Interviewer: How does a binder fit a site where greasy side chains, which favor burial, lie beside lysines, which favor water or an opposite charge? Our target is a Bacillota transposase IS110-like N-terminal domain-containing protein: MYDKTKYIYVGLDLHKEQHMAVIMDCFNEKLGEITFQNKPSEFGKLIAKCKKYCTNGKGIVFALENSYGYGTWLIERGHIVKDVNPALSYAC

The starting design is a 94-residue minibinder: SSKKLPISDKDRDETREILKMVIQFFKDILGNPPVAQALKNFSENEFDNIEVDEDDEDDDDDDDDDEDNPVFKKYLKKALKKMDLIWAKVMKAQ

Structure prediction before any mutation:
């Protein structure tokens, strides 16, 4: 499962009602950033924006900045995989 | 409506994939199972009935660098709007 070039990385800074996402490639280059709110359409827009960077079927790795216990999630082909390899989260 | 726009199987599947990821966010990241279950029920039982036409809104945010599939954008936006209504109803009941 580990090949960092197969993923883009999204750092999430979650708050009570408004959140920040920073989209990065596997080389830690910033591709974009977006603020979003706690409703489904805001998450959908975030995911749609992230998928624009997912050439050749790349997956998406979400890394939560401010929460222990949420871990790092891997999204590939519509599946979020909890408790992914720490090396994937570090490569962000 | 009389101006229905056809959606490809690819775009419908892409939309469903995004909806599944939204459902997963509410379940695993936000930890809100009632919302996640209601959105899942929508995705499984009502999503296939969504239709779009020329008058439906597409993505109207300030990011205008991708206009290669306006039908897909309308379809996704309409599906997400329905999810927002469901979310608001469930949150109000909590």
């Amino acid at each position: 499962m580990y090949d960092k070039t197969k993923y883009i990385y999204v750092g999430l800074d979650l708050h009570k009602e408004q959140h920040m996402a920073v989209i990065m490639d596997c080389f830690n280059e910033k591709l974009g950033e977006i603020t979003f709110q706690n409703k489904p359409s805001e998450f959908g827009k975030l995911i749609a924006k992230c998928k624009k960077y997912c050439t050749n079927g790349k997956g998406i790795v979400f890394a939560l900045e401010n929460s222990y216990g949420y871990g790092t999630w891997l999204i590939e082909r519509g599946h979020i995989v909890k408790d992914v390899n720490p090396a994937l989260s570090y490569a962000c | 409506s009389s101006k229905k726009l056809p959606i490809s199987d690819k775009d419908r599947d892409e939309t469903r994939e995004i909806l599944k990821m939204v459902i997963q966010f509410f379940k695993d990241i936000l930890g809100n199972p009632p919302v996640a279950q209601a959105l899942k029920n929508f995705s499984e039982n009502e999503f296939d009935n969504i239709e779009v036409d020329e008058d439906d809104e597409d993505d109207d945010d300030d990011d205008d660098d991708d206009e290669d599939n306006p039908v897909f954008k309308k379809y996704l936006k309409k599906a997400l709007k329905k999810m927002d209504l469901i979310w608001a109803k469930v949150m109000k009941a909590q």

Designer: Every structure and outcome here comes from computational prediction of the interface, not from measurement. Mutations are always in the binder, and the residues they touch are the target's.

Interviewer: The first trial combines F25L, I29F and D63E. In helix 1, Phe25 touches Phe43, and Ile29 touches Leu64 and Trp73; loop residue Asp63 pairs with Lys49. Is this variant predicted to bind better?

Designer: Yes, predicted better, and it becomes the running best. Leu25 meets Ile47 and Phe62, Phe29 adds Leu12 and Phe62, and Glu63 loses the salt bridge. Fuller hydrophobic packing probably helps, though no mutation is isolated.

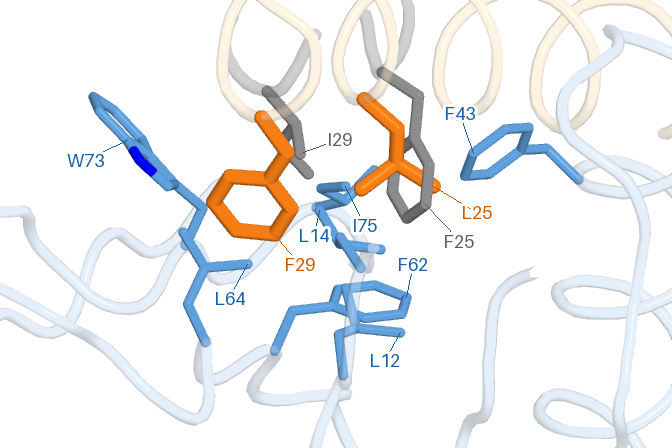
I29F and F25L (old side chains gray, new orange) beside target residues in blue, including Leu12, Phe43, Phe62 and Trp73. Each close-up shows one of several predicted models, with close polar atoms joined by dashes; the text goes by what most predictions agree on, which may be fewer bonds.

Interviewer: I18K and L80Q replace Ile18, against Ile47 and Lys51, and helix 3's Leu80, against Ser41 and Gly44. Does binding get worse or better?

Designer: Far worse, the prediction says, with no reliable placement of the binder. Either polar replacement may be costly to bury.

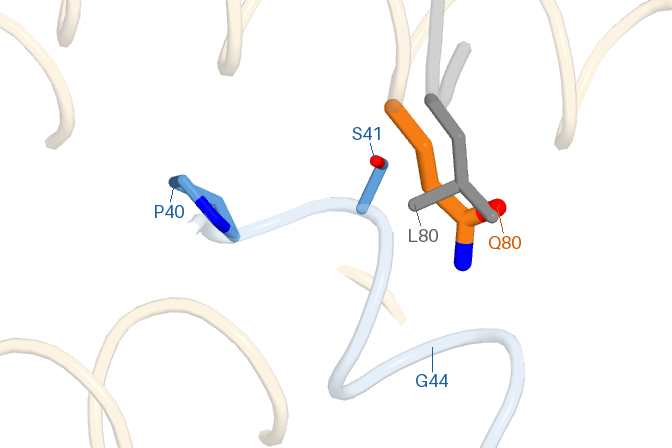
L80Q beside target Pro40, Ser41 and Gly44.

Interviewer: Loop residue Asp64 pairs with Lys52, and helix 3's Met83 rests on Pro40. Tell me if D64S with M83L compromises binding.

Designer: No, predicted binding is intact, though neither is kept. Leu83 still covers Pro40, and the lost salt bridge seems dispensable.

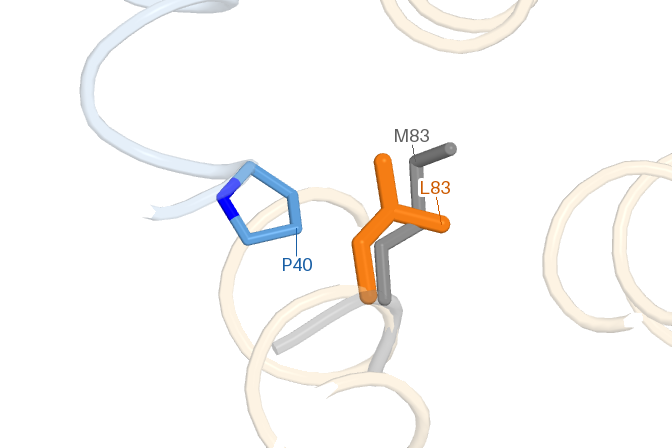
M83L beside target Pro40.

Interviewer: Met21 touches Ile47 and Ile75; Asp84 lies against Lys39 and hydrogen-bonds to Ser41's backbone and side chain. Is binding preserved with M21L and D84W?

Designer: No, it's predicted to fall sharply, and no dependable pose emerges. Bulky tryptophan may disrupt those hydrogen bonds, but Leu21 could contribute.

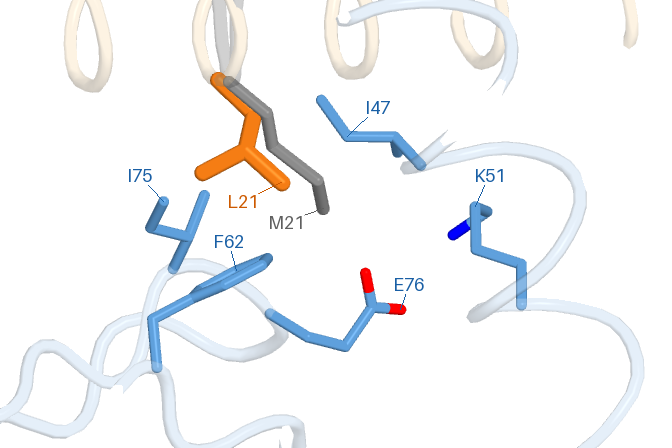
M21L, overlaid on the earlier design's pose, near target Ile47, Phe62 and Ile75.

Interviewer: L30K, D64E and D84E change Leu30, which touches Phe43, and those same two aspartates. Is this the better predicted binder?

Designer: No, predicted far worse. Lys30 leaves Phe43 and only grazes His15, His19 and Asn38; Glu64 brushes Lys49 and Tyr53. Glu84 pairs with Lys39 but loses the Ser41 backbone bond. That loss and the forfeited hydrophobic contact are plausible causes.

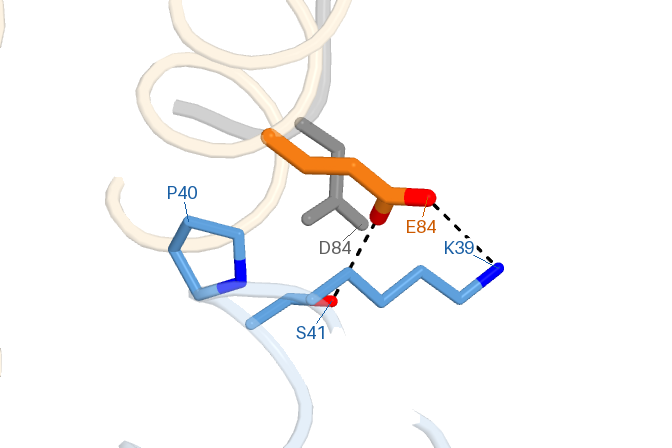
D84E beside target Lys39, Pro40 and Ser41.

Interviewer: Ser2 has no stable partner, while Phe26 covers Lys39, Pro40 and Phe43. Worse or better with S2P and F26M?

Designer: Better, as modelled, so both carry forward. Pro2 stays unengaged, and Met26 keeps Pro40 and Phe43. The binder shifts, its Phe29 reaching Leu14 and its Leu39 leaving Pro40. Flexible methionine may allow a better seating.

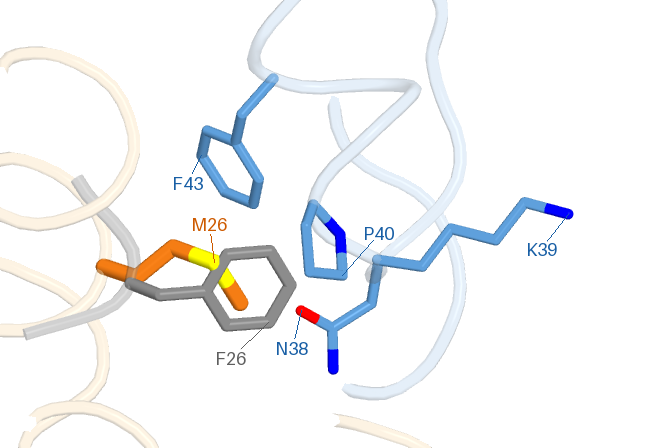
F26M beside target Lys39, Pro40 and Phe43.

Interviewer: Ile18 now touches Ile47, and Phe29 sits among Leu12, Leu14, Phe62, Ala63 and Leu64. Do I18A and F29Y compromise binding?

Designer: Yes, predicted binding suffers. Ala18 loses contact, and the binder's Glu14 loses its bridge to Lys51. Tyr29 stays packed and hydrogen-bonds to Phe62's backbone, so the shortened residue 18 may be the cost.

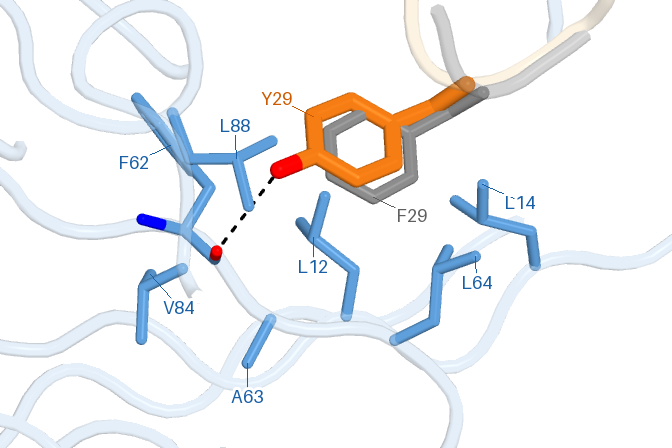
F29Y near target Leu12, Leu14, Phe62 and Leu88.

Interviewer: Does binding survive E14M, V22L and F29I? Glu14 pairs with Lys51, Val22 touches Pro40, Phe43 and Ile47, and Phe29 occupies that hydrophobic patch.

Designer: It's predicted to weaken. Met14 touches Lys51 without pairing charges, Leu22 loses Ile47, and Ile29 retains only Leu14 and Leu64. New contacts with the target's Leu88 and Tyr90 apparently don't compensate.

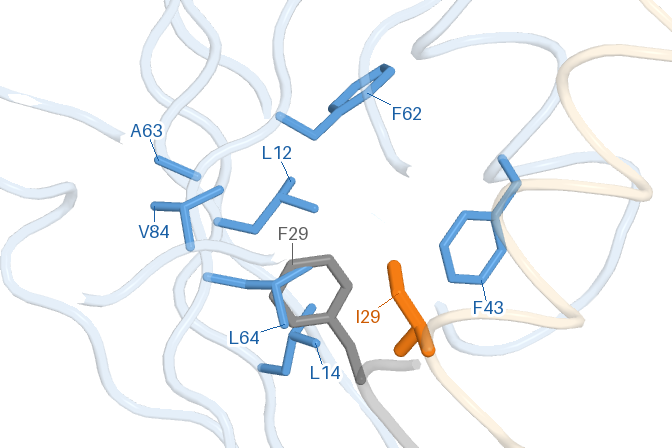
F29I near target Leu12, Leu14, Phe62 and Leu64.

Interviewer: V22T alone changes that valine against Pro40, Phe43 and Ile47. Is it predicted to bind better?

Designer: Yes, predicted better, making it the running best. Thr22 touches Phe43 and Gly44, while the binder's Ile18 gains Ala48. Threonine resembles valine in shape and may settle the helix differently; no hydrogen bond to the target explains the gain.

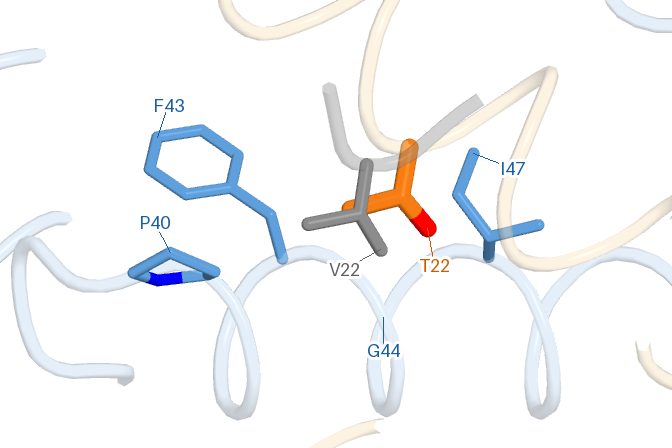
V22T beside target Pro40, Phe43, Gly44 and Ile47.

Interviewer: Glu17 pairs with Lys51, Met21 touches Ile47, Ile75 and Gly78, and Leu25 touches Phe43, Ile47 and Phe62. Which way does binding go with E17S, M21L and L25E?

Designer: Far worse, by prediction. Ser17 loses the bridge, Leu21 trades Ile75 and Gly78 for Tyr90, and Glu25 lies against Phe43 and Phe62. Burying that charge is probably expensive.

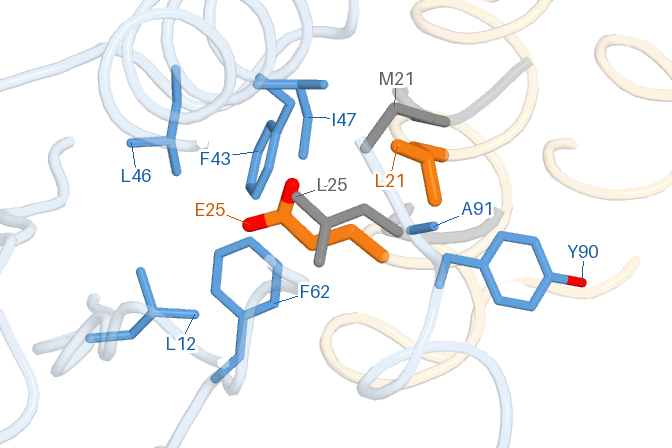
L25E and M21L near target Phe43, Ile47, Phe62 and Tyr90.

Interviewer: Asp28 touches Ile80, and Phe29's patch now includes Trp73. Tell me if D28P with F29L hurts.

Designer: Yes, modelled binding is compromised. Pro28 meets Trp73, and Leu29 reaches only Leu14 and Phe43. Proline may strain helix 1, and leucine covers less of the patch.

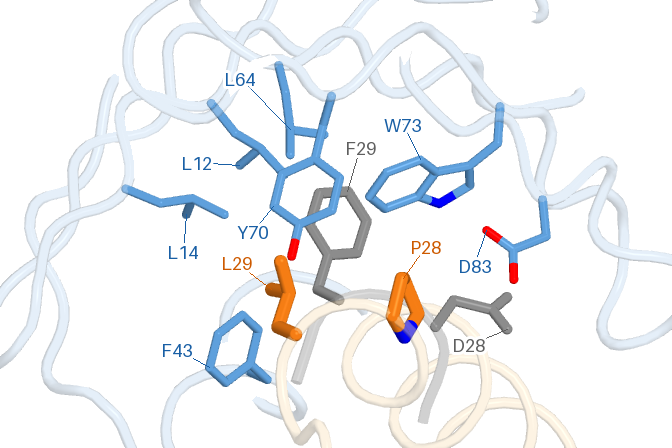
F29L and D28P near target Leu14, Phe43 and Trp73.

Interviewer: L25V and D84N alter the leucine on Phe43, Ile47 and Phe62 and the aspartate on Lys39 and Ser41. Is binding preserved?

Designer: Yes, essentially preserved in the prediction; the running best stands. Val25 touches Phe62 and Tyr90, and Asn84 keeps aspartate's contacts, suggesting that charge isn't essential there.

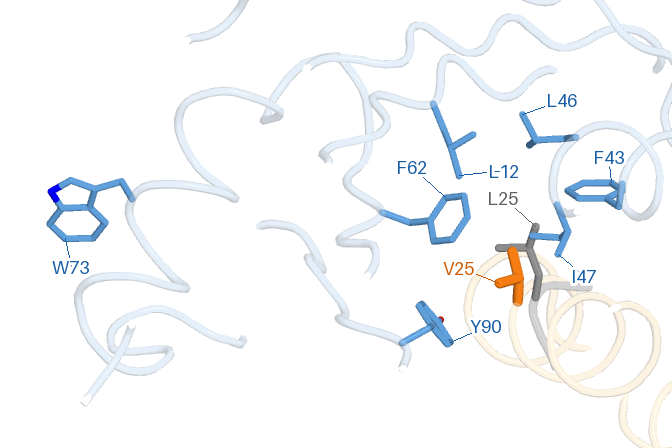
L25V near target Phe43, Ile47, Phe62 and Tyr90.

Interviewer: Take D28E, E67F and D84N. Asp28 touches Ile80, loop residue Glu67 skims Lys52, and Asp84 holds Lys39 and Ser41. A better binder?

Designer: No, predicted worse. Glu28 gains a hydrogen bond to Trp73 and a bridge to Lys82, Phe67 is unengaged, and Asn84 keeps Ser41 but loses Lys39. These contacts don't clearly explain the decline.

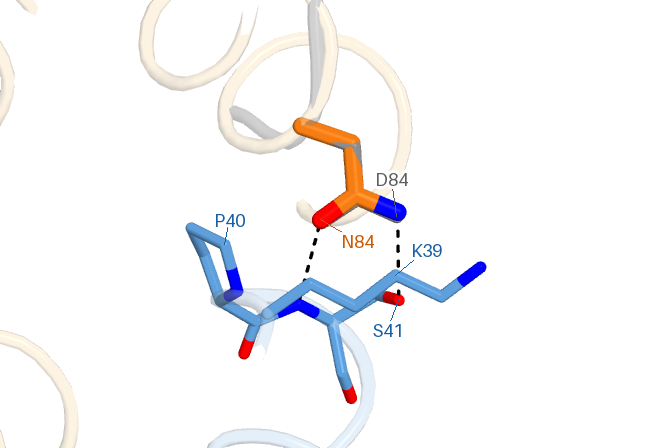
D84N beside target Lys39, Pro40 and Ser41.

Interviewer: Glu17 pairs with Lys51, and helix 2's Ser43 has no lasting contact. Worse or better with E17D and S43V?

Designer: Neither, as computed, and they aren't kept. Val43 stays unengaged and the shorter Asp17 scarcely reaches Lys51, so that bridge seems to matter little.

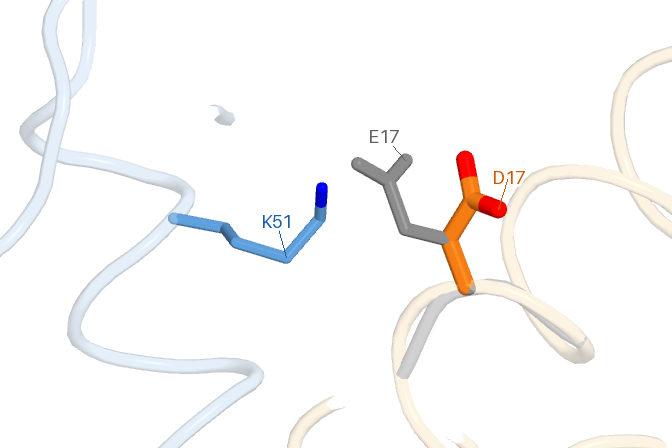
E17D beside target Lys51.

Interviewer: Glu67 skims Lys52, and Leu80 rests on Ser41 and Gly44. Do E67R and L80E compromise binding?

Designer: Yes, severely in the prediction. Arg67 finds no partner, Glu80 loses Gly44, and the pose shifts. As with glutamine earlier, a polar residue 80 may suit this surface poorly, though neither change comes alone.

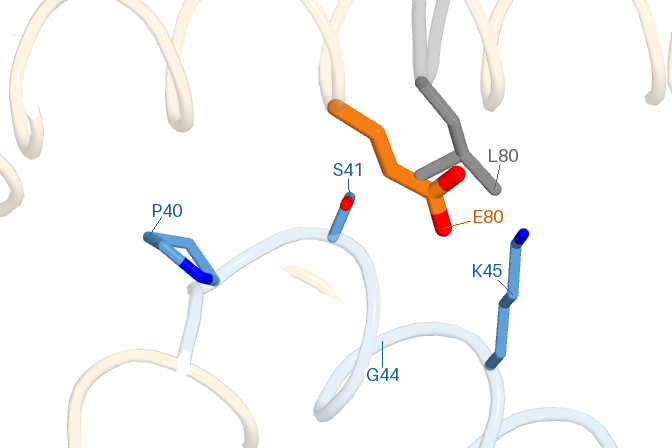
L80E beside target Ser41, Gly44 and Lys45.

Interviewer: D84S alone shortens the aspartate on Lys39 and Ser41. Is binding preserved?

Designer: No, it's predicted to be greatly reduced. Ser84 keeps only the bond to Ser41's backbone, and the binder's Phe29 loses Leu14. Serine seems too short to engage Ser41's hydroxyl as well.

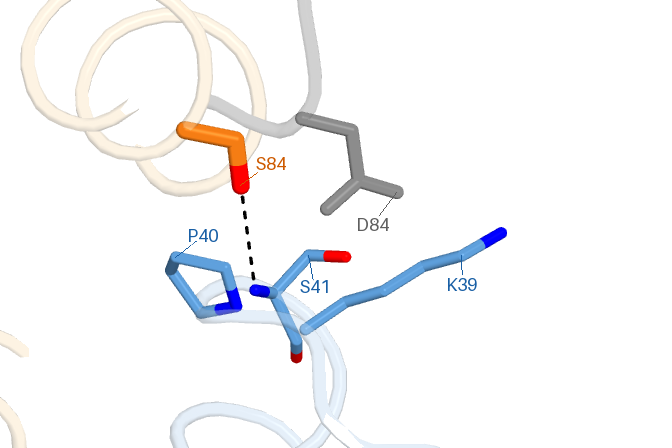
D84S beside target Lys39, Pro40 and Ser41.

Interviewer: E14M, F29I and D64A replace the acids paired with Lys51 and Lys52 and the ring in the hydrophobic patch. Is this predicted better?

Designer: No, predicted comparable, so nothing carries forward. Both bridges go, and Ile29 touches only Leu14 and Leu64. However, the pose shifts, bringing the binder's Gln24, Leu25 and Asp28 to Tyr90, with Asp28 hydrogen-bonding. That may compensate, so isoleucine's cost seems to depend on context.

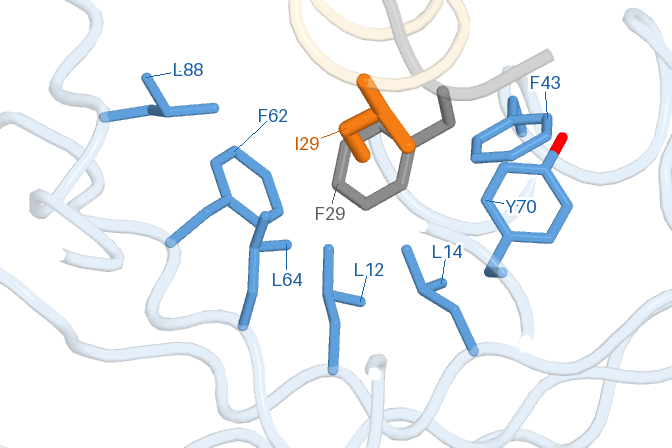
F29I near target Leu12, Leu14, Phe62 and Leu64.

Interviewer: Helix 3's Trp87 spans Asn38, Lys39 and Pro40. Worse or better with W87L?

Designer: Worse, by prediction. Leu87 reaches only Pro40, suggesting that this stretch needs a broad ring to cover it.

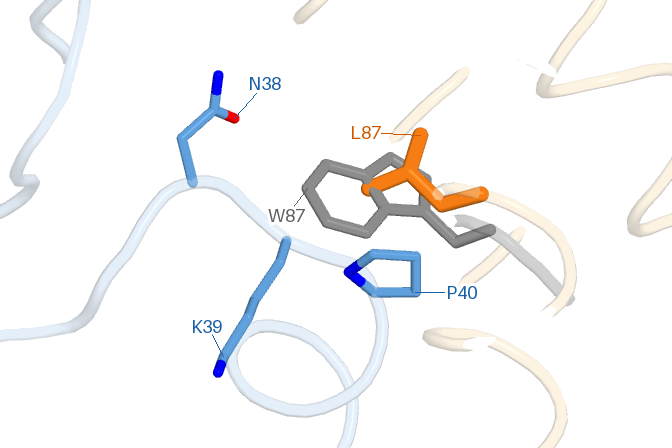
W87L beside target Asn38, Lys39 and Pro40.

Interviewer: Which design is best overall?

Designer: The one carrying S2P, V22T, F25L, F26M, I29F and D63E, predicted to bind far better than the start, with a confidently modelled interface: SPKKLPISDKDRDETREILKMTIQLMKDFLGNPPVAQALKNFSENEFDNIEVDEDDEDDDDDEDDDEDNPVFKKYLKKALKKMDLIWAKVMKAQ

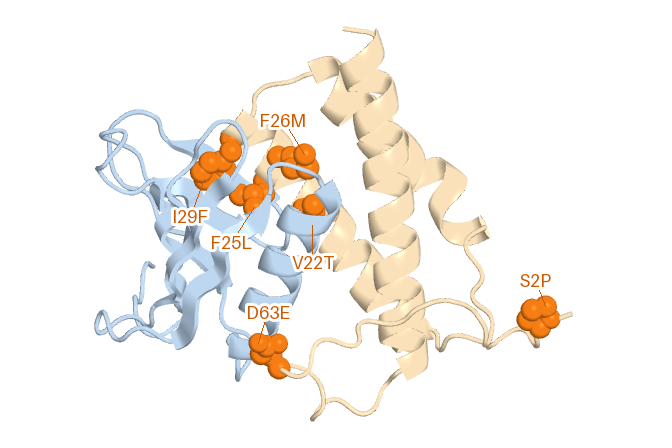
The final complex, target pale blue and binder pale orange, with side chains that differ from the start as orange spheres.

Interviewer: What does this target want from a binder?

Designer: The predictions favor a largely hydrophobic face on helix 1. The binder's Ile18, Met21, Leu25, Met26 and Leu30 cover the surface around the target's Phe43 and Ile47, with compact Thr22 among them. Its Phe29 reaches the patch around Phe62, although smaller hydrophobic residues at 25 and 29 sometimes suffice.

On helix 3, they favor nonpolar Leu80 against Gly44, broad Trp87 over Asn38 to Pro40, and an aspartate-sized residue at 84 that hydrogen-bonds to both the backbone and hydroxyl of Ser41. Individual salt bridges to the target's lysines appear less important. The predictions argue against shrinking binder residues 84 or 87 and, less certainly because those mutations come in combinations, against lengthening 84 or placing charge at 18, 25, 30 or 80.